Side-chain changes in a minibinder against a YdhG-like domain-containing protein

The starting design is an 85-residue helical minibinder that rests against a YdhG-like domain-containing protein mainly through its third helix, with further contacts from its second helix and closing loop. All structures and binding outcomes described here are computed, and none has been measured.

Target sequence: MHRNGKRKTQSSMKTVDINGKKPEYSAVSYDETHRWQIEKLGIIRSLIKLAEPDVIEEIKWRRPNNPDGVIVWSLSGIICTGEIYKNHLRITFHRGAFIDDPDRLFNSGTEGRTFRAIVVKEEDRINEPAFINLVRRAILLNSKKK

Starting binder sequence: SDEELKKEVDKILEKMKNIYKKYKDKDPKKAIKKMWKLFDKAEEKYGKLGTKFAEDLLDQLEEQIFQYAILLRYMNGDYEYDFLQ

This is the structural model for those sequences.
Amino acid sequence: MHRNGKRKTQSSMKTVDINGKKPEYSAVSYDETHRWQIEKLGIIRSLIKLAEPDVIEEIKWRRPNNPDGVIVWSLSGIICTGEIYKNHLRITFHRGAFIDDPDRLFNSGTEGRTFRAIVVKEEDRINEPAFINLVRRAILLNSKKK
Amino acid sequence: SDEELKKEVDKILEKMKNIYKKYKDKDPKKAIKKMWKLFDKAEEKYGKLGTKFAEDLLDQLEEQIFQYAILLRYMNGDYEYDFLQ
């Protein structure tokens, strides 16, 4: 997909204690080592909001080996996470095995029990319409659980 | 009863925490495998009840495994440690 070259800084957010406080979220990283992952995460965030404006975004699971935590998108349960690694970005769907993926967006965890992921490298372009549809299917799955 | 089932969930979550602590540095695939075995036992025992409470319990256990899988991935680097099998 393309970009218009205009980027918008989100409102300031603060980190959330995992013990249940409502969060205001900030950008995950400010340094140059993760700039392209942050830019692609901005695109992912926008696509998730297009798929469903009521999705909740939180930063969770901060640890010493990952002090920035993990972005978690949820609506009636987890939809997916955003995970920044040194050389890639991973978007993981915890019930991905149960989501129809006709455009073959999932490229990691395909042998896994329930989790599926989209590994995004710097040179990759995000298939935006397919991603929006995948997110909508994940949300529908959460709403139909018995 | 729902109270007994809640206590069982807490026991399972504590077992998962202990598995994580024991294997996180040595054998993260084994940690996830053992956690899924706990889930399988819970699913066998409670999954056929068909109640919303039993389903919520199984969902809670699965989401906890998901969290541990992510934590283990971060601990063991950004290569080849795909615990989604």

On the binder's third helix, Phe66 lies among target Trp61, Ile78, Thr81, Thr92, His94 and Phe115, while Ile70, Arg73 and Tyr74 follow the target strand around Glu83. Binder Asp59 and Glu62 form salt bridges with target Lys145 and Arg95, respectively. From the second helix, binder Trp36 and Asp40 meet target Arg113. Each trial changes the binder and is compared with the reference, the best design up to that point.

Trial 1, p.Asp59Met + p.Ile70Arg, is predicted to bind far worse, and the starting design remains the reference. The variant cannot be placed reliably on the target. Methionine gives up the charge that pairs with target Lys145, and arginine puts a long, charged side chain where Ile70 nestles against target Trp61, Thr81 and Glu83. Either could be responsible.

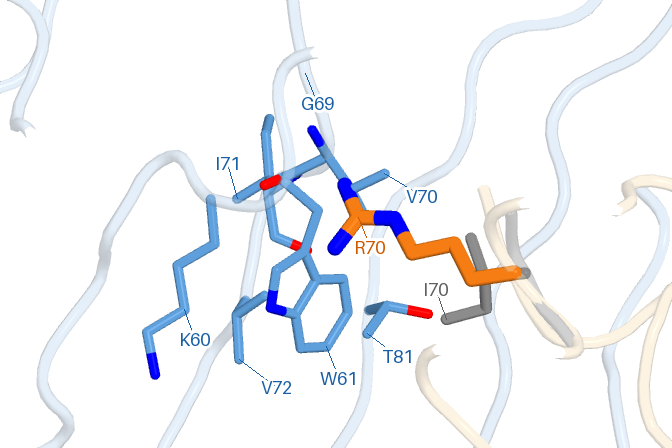
p.Ile70Arg near target Trp61, Val70 and Thr81, with the variant overlaid on the earlier pose; in close-ups the old side chain is gray, the new one orange and target residues blue. Here and below, any dashes link polar atoms that lie close in one sampled model; the text goes by what most predictions agree on, which may be fewer bonds.

In trial 2, p.Gly77Asp, predicted binding is stronger, and the variant becomes the reference. Binder Gly77, in the closing loop, has no lasting contact with the target, whereas aspartate grazes target Lys86. An acid near a lysine may be helpful, but so faint a contact does not fully explain the gain.

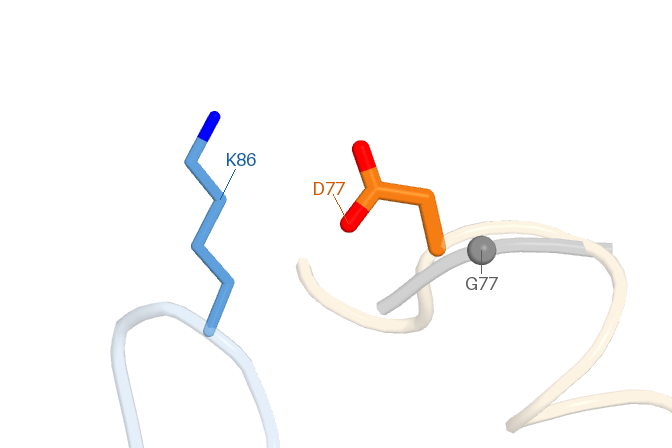
p.Gly77Asp beside target Lys86.

Trial 3, p.Phe66Leu + p.Gln67Lys, is expected to enhance affinity, and both changes are carried forward. Leucine keeps the contacts with target Trp61, Ile78, His94 and Phe115 but not those with Thr81 and Thr92. Binder Lys67 leans on target Trp61, as glutamine does. Elsewhere, binder Asp59 gains a salt bridge to target Lys146, binder Glu63 a hydrogen bond to the backbone of target Ile78, and the backbone of binder Tyr74 a hydrogen bond to target Asn65. The helix may settle more closely, though neither change can be credited alone.

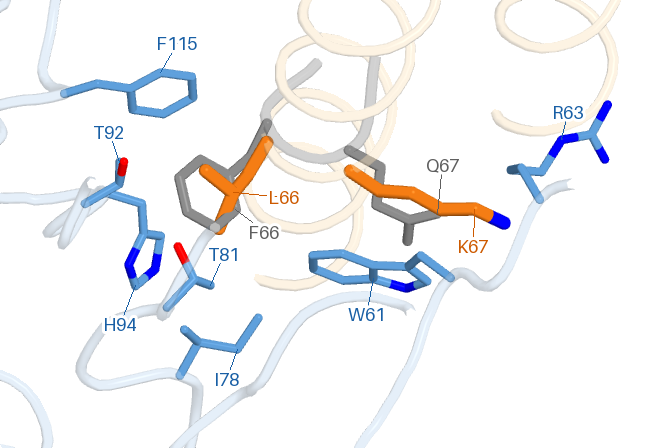
p.Phe66Leu + p.Gln67Lys with target Trp61, Arg63, Ile78, His94 and Phe115.

Trial 4, p.Leu66His + p.Arg73Lys, is strongly disfavored by the calculation and is dropped. The binder shifts, and histidine bonds to target Thr114, keeping Phe115 but leaving Trp61, Ile78 and His94. Lysine loses the salt bridge to target Glu83 and the hydrogen bond to target Tyr85 that Arg73 makes, yet stays near the like charge of target Arg90. A polar ring may suit the largely hydrophobic pocket poorly, and lysine lacks arginine's broad hydrogen-bonding group.

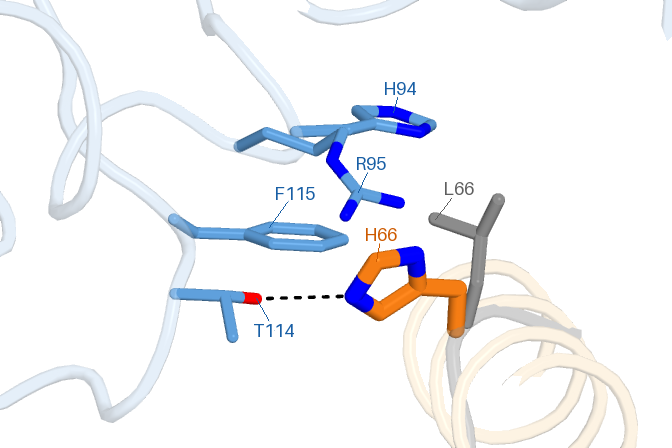
p.Leu66His near target His94, Thr114 and Phe115, with the old binder overlaid on the new pose.

Trial 5, p.Tyr79Gln, leaves predicted binding about the same, so the reference stands. Binder Tyr79 lies against target Tyr85, Lys86 and His88, with a backbone hydrogen bond to His88. Glutamine holds none of these, and the bridge from binder Asp59 to target Lys146 also disappears. These contacts apparently add little.

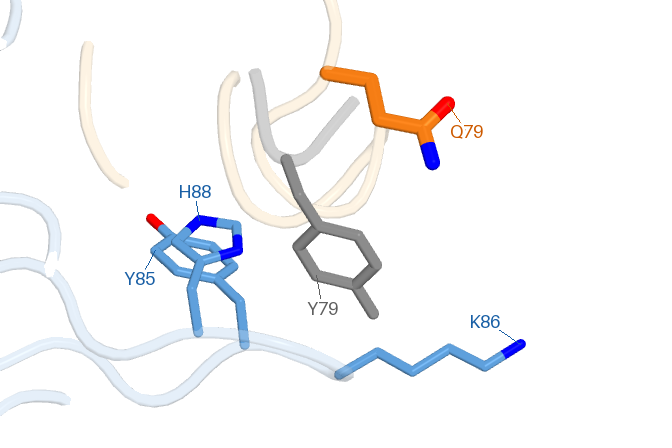
p.Tyr79Gln with target Tyr85, Lys86 and His88.

With p.Glu63Lys, trial 6 is inferior by the score and is not kept. Glutamate rests on target Ile78 and hydrogen-bonds to its backbone. Lysine instead bonds to the backbone of target Lys145, in a different pose. Reversing the charge probably removes an anchor, since lysine's amino group cannot accept a hydrogen bond as a carboxylate does.

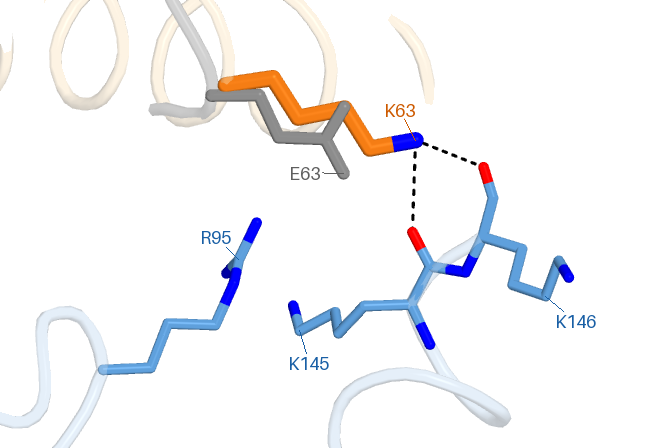
p.Glu63Lys near target Arg95, Lys145 and Lys146, with the old binder overlaid on the new pose.

Trial 7, p.Glu62His, is expected to reduce affinity sharply and is discarded. Glutamate touches target His94 and pairs with target Arg95, whereas the histidine variant finds no dependable binding position. Lost charge, a bulky ring in a confined space, or both could account for this.

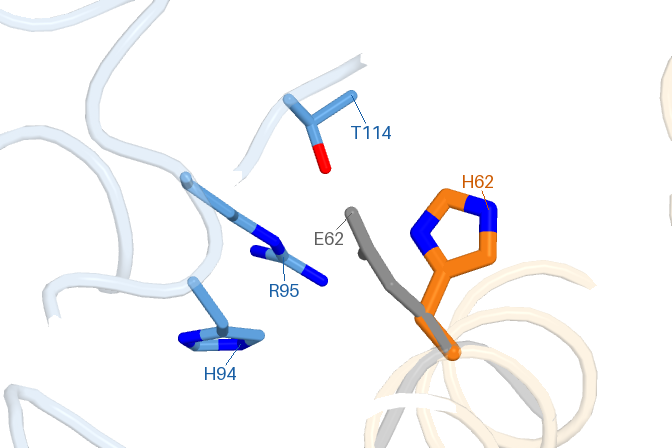
p.Glu62His near target His94, Arg95 and Thr114, with the variant overlaid on the earlier pose.

For trial 8, p.Glu62Arg + p.Tyr74Phe, predicted binding is much weaker, and the reference is retained. Again the placement is unresolved. Arginine would bring a large, positive side chain up to target Arg95. Phenylalanine keeps the ring that lies along target Asn66, Val70, Glu83, Ile84 and Tyr85, but lacks the hydroxyl for a hydrogen bond to the Ile84 backbone. The two effects cannot be separated.

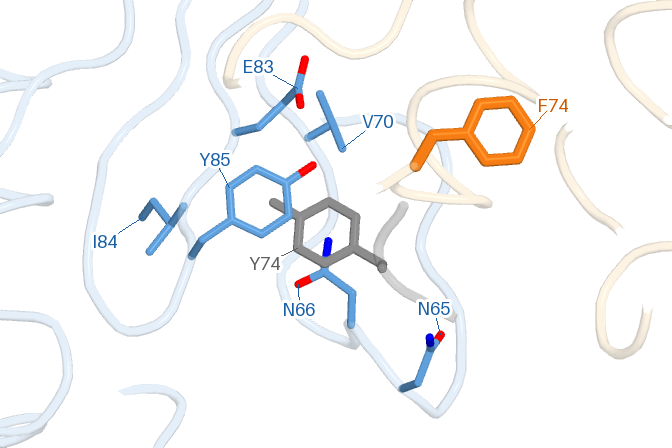
p.Tyr74Phe among target Asn66, Val70, Ile84 and Tyr85, with the variant overlaid on the earlier pose.

Trial 9, p.Lys6Arg + p.Glu55Tyr + p.Tyr79Pro, is roughly level with the reference by the score and is not adopted. Binder position 6, on the first helix, stays clear of the target. On the third helix, Tyr55 meets target Lys146, where glutamate only brushes target Lys145. Proline retains contact with target His88 alone, which again suggests that the ring of binder Tyr79 is dispensable.

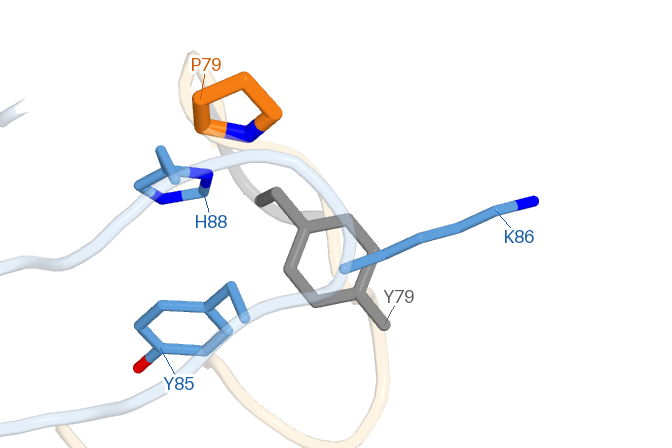
p.Tyr79Pro with target Tyr85, Lys86 and His88.

In trial 10, p.Glu55Tyr alone makes no appreciable difference to predicted binding, and the reference stays. Like glutamate, tyrosine only skims target Lys145, and the bridge from binder Asp59 to target Lys146 is lost without evident cost. Position 55 appears to be peripheral.

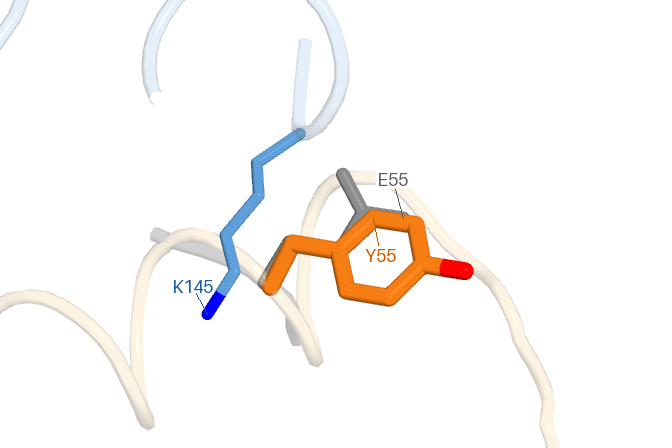
p.Glu55Tyr beside target Lys145.

Trial 11, p.Trp36Tyr + p.Glu63Leu, is predicted to bind much worse and is set aside. Tyrosine keeps tryptophan's contact with target Arg113 and adds a hydrogen bond to Thr114, but no longer covers Phe115. Leucine touches target Trp61 and Ile78 but cannot make glutamate's hydrogen bond to the Ile78 backbone. Binder Tyr74 also loses some of its hold. A smaller ring and a missing polar anchor could both contribute.

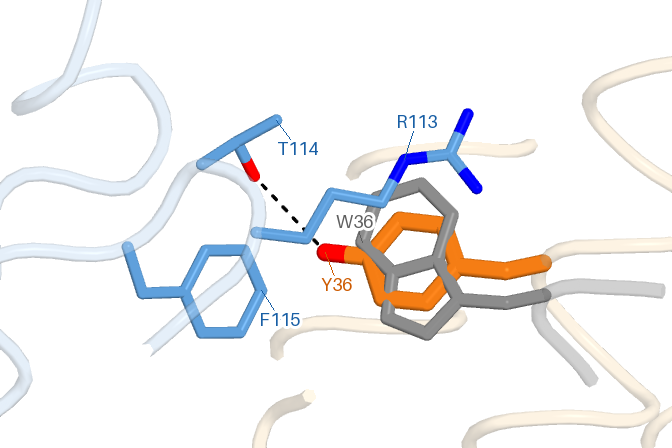
p.Trp36Tyr with target Arg113, Thr114 and Phe115.

Trial 12, p.Ile65Tyr + p.Asp82Trp, is markedly inferior by the score, leaving the reference in place. Tyrosine still meets target Phe115, but tryptophan trades the salt bridge between binder Asp82 and target Arg90 for contact with target Val28. The binder moves, its Trp36 leaves target Phe115, and its Glu63 exchanges the Ile78 hydrogen bond for a salt bridge to target Lys60. Added bulk at either site may displace it.

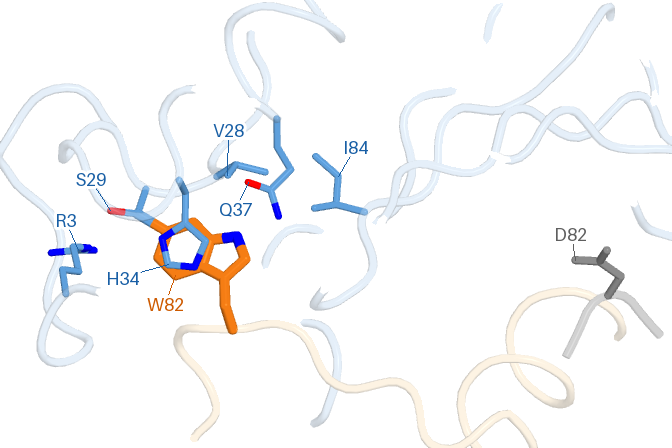
p.Asp82Trp near target Val28, Ser29 and His34, with the old binder overlaid on the new pose.

For trial 13, p.Glu63Leu alone, predicted binding is weaker, and glutamate is kept. Leucine lies against target Ile78 and His94 without the backbone hydrogen bond. Binder Leu66 also loses target Ile78, and binder Asp59 its bridges to target Arg95 and Lys146. As with lysine here, the missing carboxylate is a plausible cause. The penalty is smaller than in trial 11, implying that p.Trp36Tyr adds to the loss there.

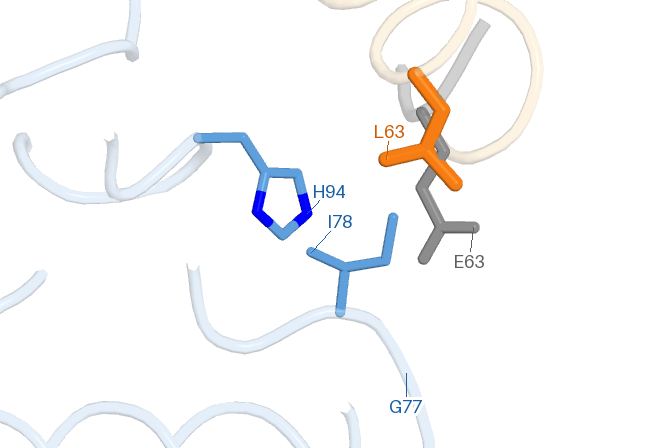
p.Glu63Leu with target Gly77, Ile78 and His94.

Trial 14, p.Glu55Tyr + p.Glu62Ser + p.Tyr79Pro, is favored by the calculation and becomes the reference. Tyr55 makes no persistent contact, and Pro79 rests on target His88. Serine gives up the salt bridge to target Arg95 but hydrogen-bonds to target His94. Binder Glu63 now also engages His94, and binder Trp36 reaches target Thr114, although binder Asp59 loses its bridges to target Arg95 and Lys146. The other two changes are neutral in trial 9, which points toward serine, but that trial also carries p.Lys6Arg and serine is never tried alone. Since charge at position 62 is not essential, the losses with histidine and arginine may reflect bulk or positive character.

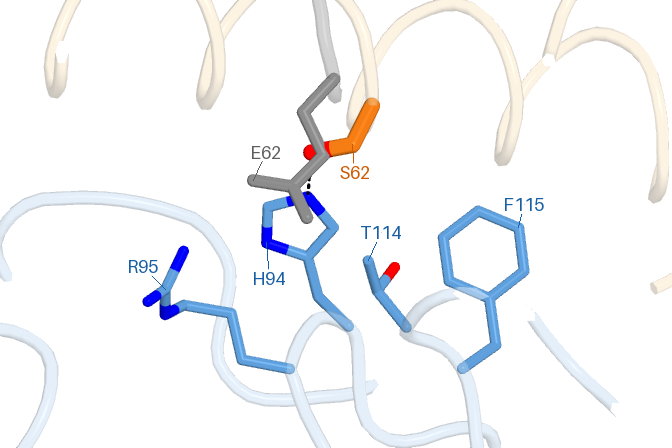
p.Glu62Ser with target His94, Arg95, Thr114 and Phe115.

Trial 15, p.Glu43Asp, is expected to reduce affinity and is not carried forward. On the second helix, binder Glu43 forms a salt bridge with target Arg113. Aspartate has the same charge but is one methylene shorter and apparently cannot reach. More distant links also go, including that between binder Asp59 and target Lys145.

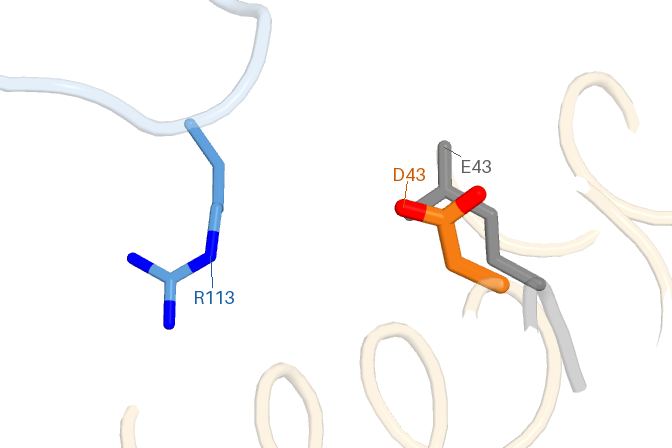
p.Glu43Asp beside target Arg113.

Trial 16, p.Leu66Ala + p.Pro79Gly, is predicted to bind far worse, so the reference holds. In this reference, leucine touches target Trp61, Ile78, Thr92, His94 and Phe115. Alanine keeps only Phe115, glycine just grazes target Tyr85 and His88, and the binder shifts. An underfilled pocket is a reasonable explanation, although glycine may also loosen the loop.

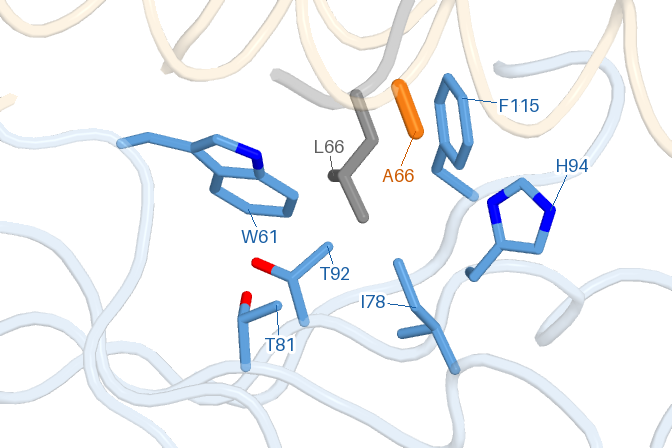
p.Leu66Ala among target Trp61, Ile78, Thr92, His94 and Phe115.

Trial 17, p.Ile70Thr + p.Arg73Asp + p.Tyr74Trp, is heavily disfavored by the calculation and is dropped. In a shifted pose, threonine keeps target Trp61 but leaves Thr81 and Glu83. Aspartate abandons target Glu83 and Tyr85 for Arg63 and Asn65, while tryptophan loses tyrosine's contacts altogether. Repulsion from target Glu83 and an oversized ring may together pull the helix off the strand, but the individual effects are unknown.

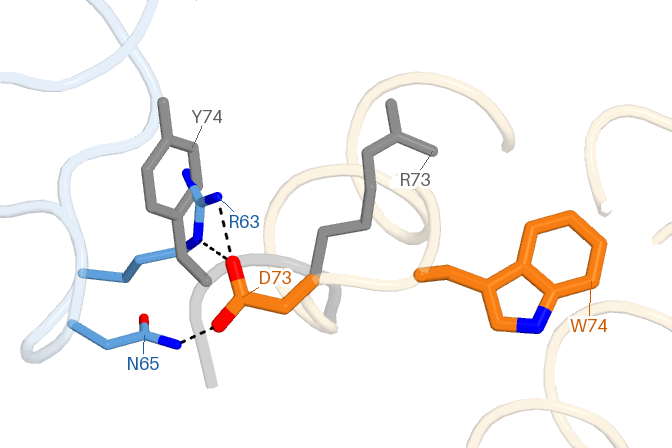
p.Arg73Asp + p.Tyr74Trp near target Arg63 and Asn65, with the old binder overlaid on the new pose.

The best design overall is that of trial 14, carrying p.Glu55Tyr + p.Glu62Ser + p.Phe66Leu + p.Gln67Lys + p.Gly77Asp + p.Tyr79Pro. It is predicted to bind far better than the starting design, with a confidently modelled interface.

Final binder sequence: SDEELKKEVDKILEKMKNIYKKYKDKDPKKAIKKMWKLFDKAEEKYGKLGTKFAYDLLDQLSEQILKYAILLRYMNDDPEYDFLQ

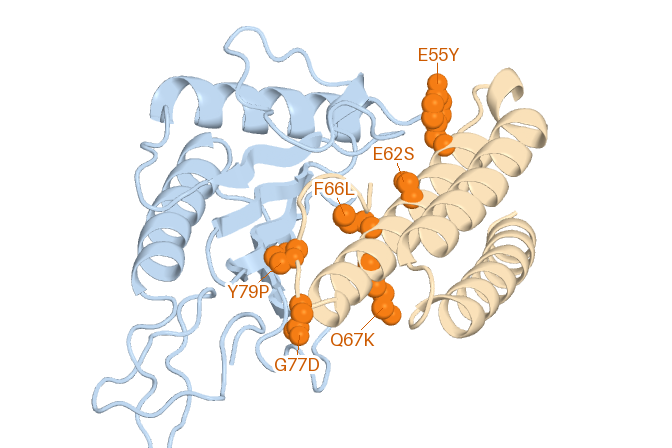
The final complex, with the target pale blue, the binder pale orange and side chains that differ from the start as orange spheres.

The predictions favor a binder that fills the pocket between target Trp61, Ile78, His94 and Phe115 with a substantial hydrophobic side chain at position 66, such as leucine. Nearby, they favor Glu63 bonding to the backbone of target Ile78 and a small, polar Ser62 against target His94. Target Arg113 is best served by binder Trp36, Asp40 and the full reach of Glu43. Along the target strand around Glu83, the favored binder residues are a hydrophobic Ile70, a salt-bridging Arg73 and a hydrogen-bonding Tyr74, though these are only ever changed in combination. Asp77 is favored in the loop for reasons that remain unclear, while positions 55 and 79 tolerate the alternatives tried. The calculations argue against histidine at binder position 62, replacing the acid at 63 and shortening the acid at 43. Less certainly, they also disfavor arginine at 62 or 70, a small or polar residue at 66, a smaller ring at 36, and added bulk at 65 or 82.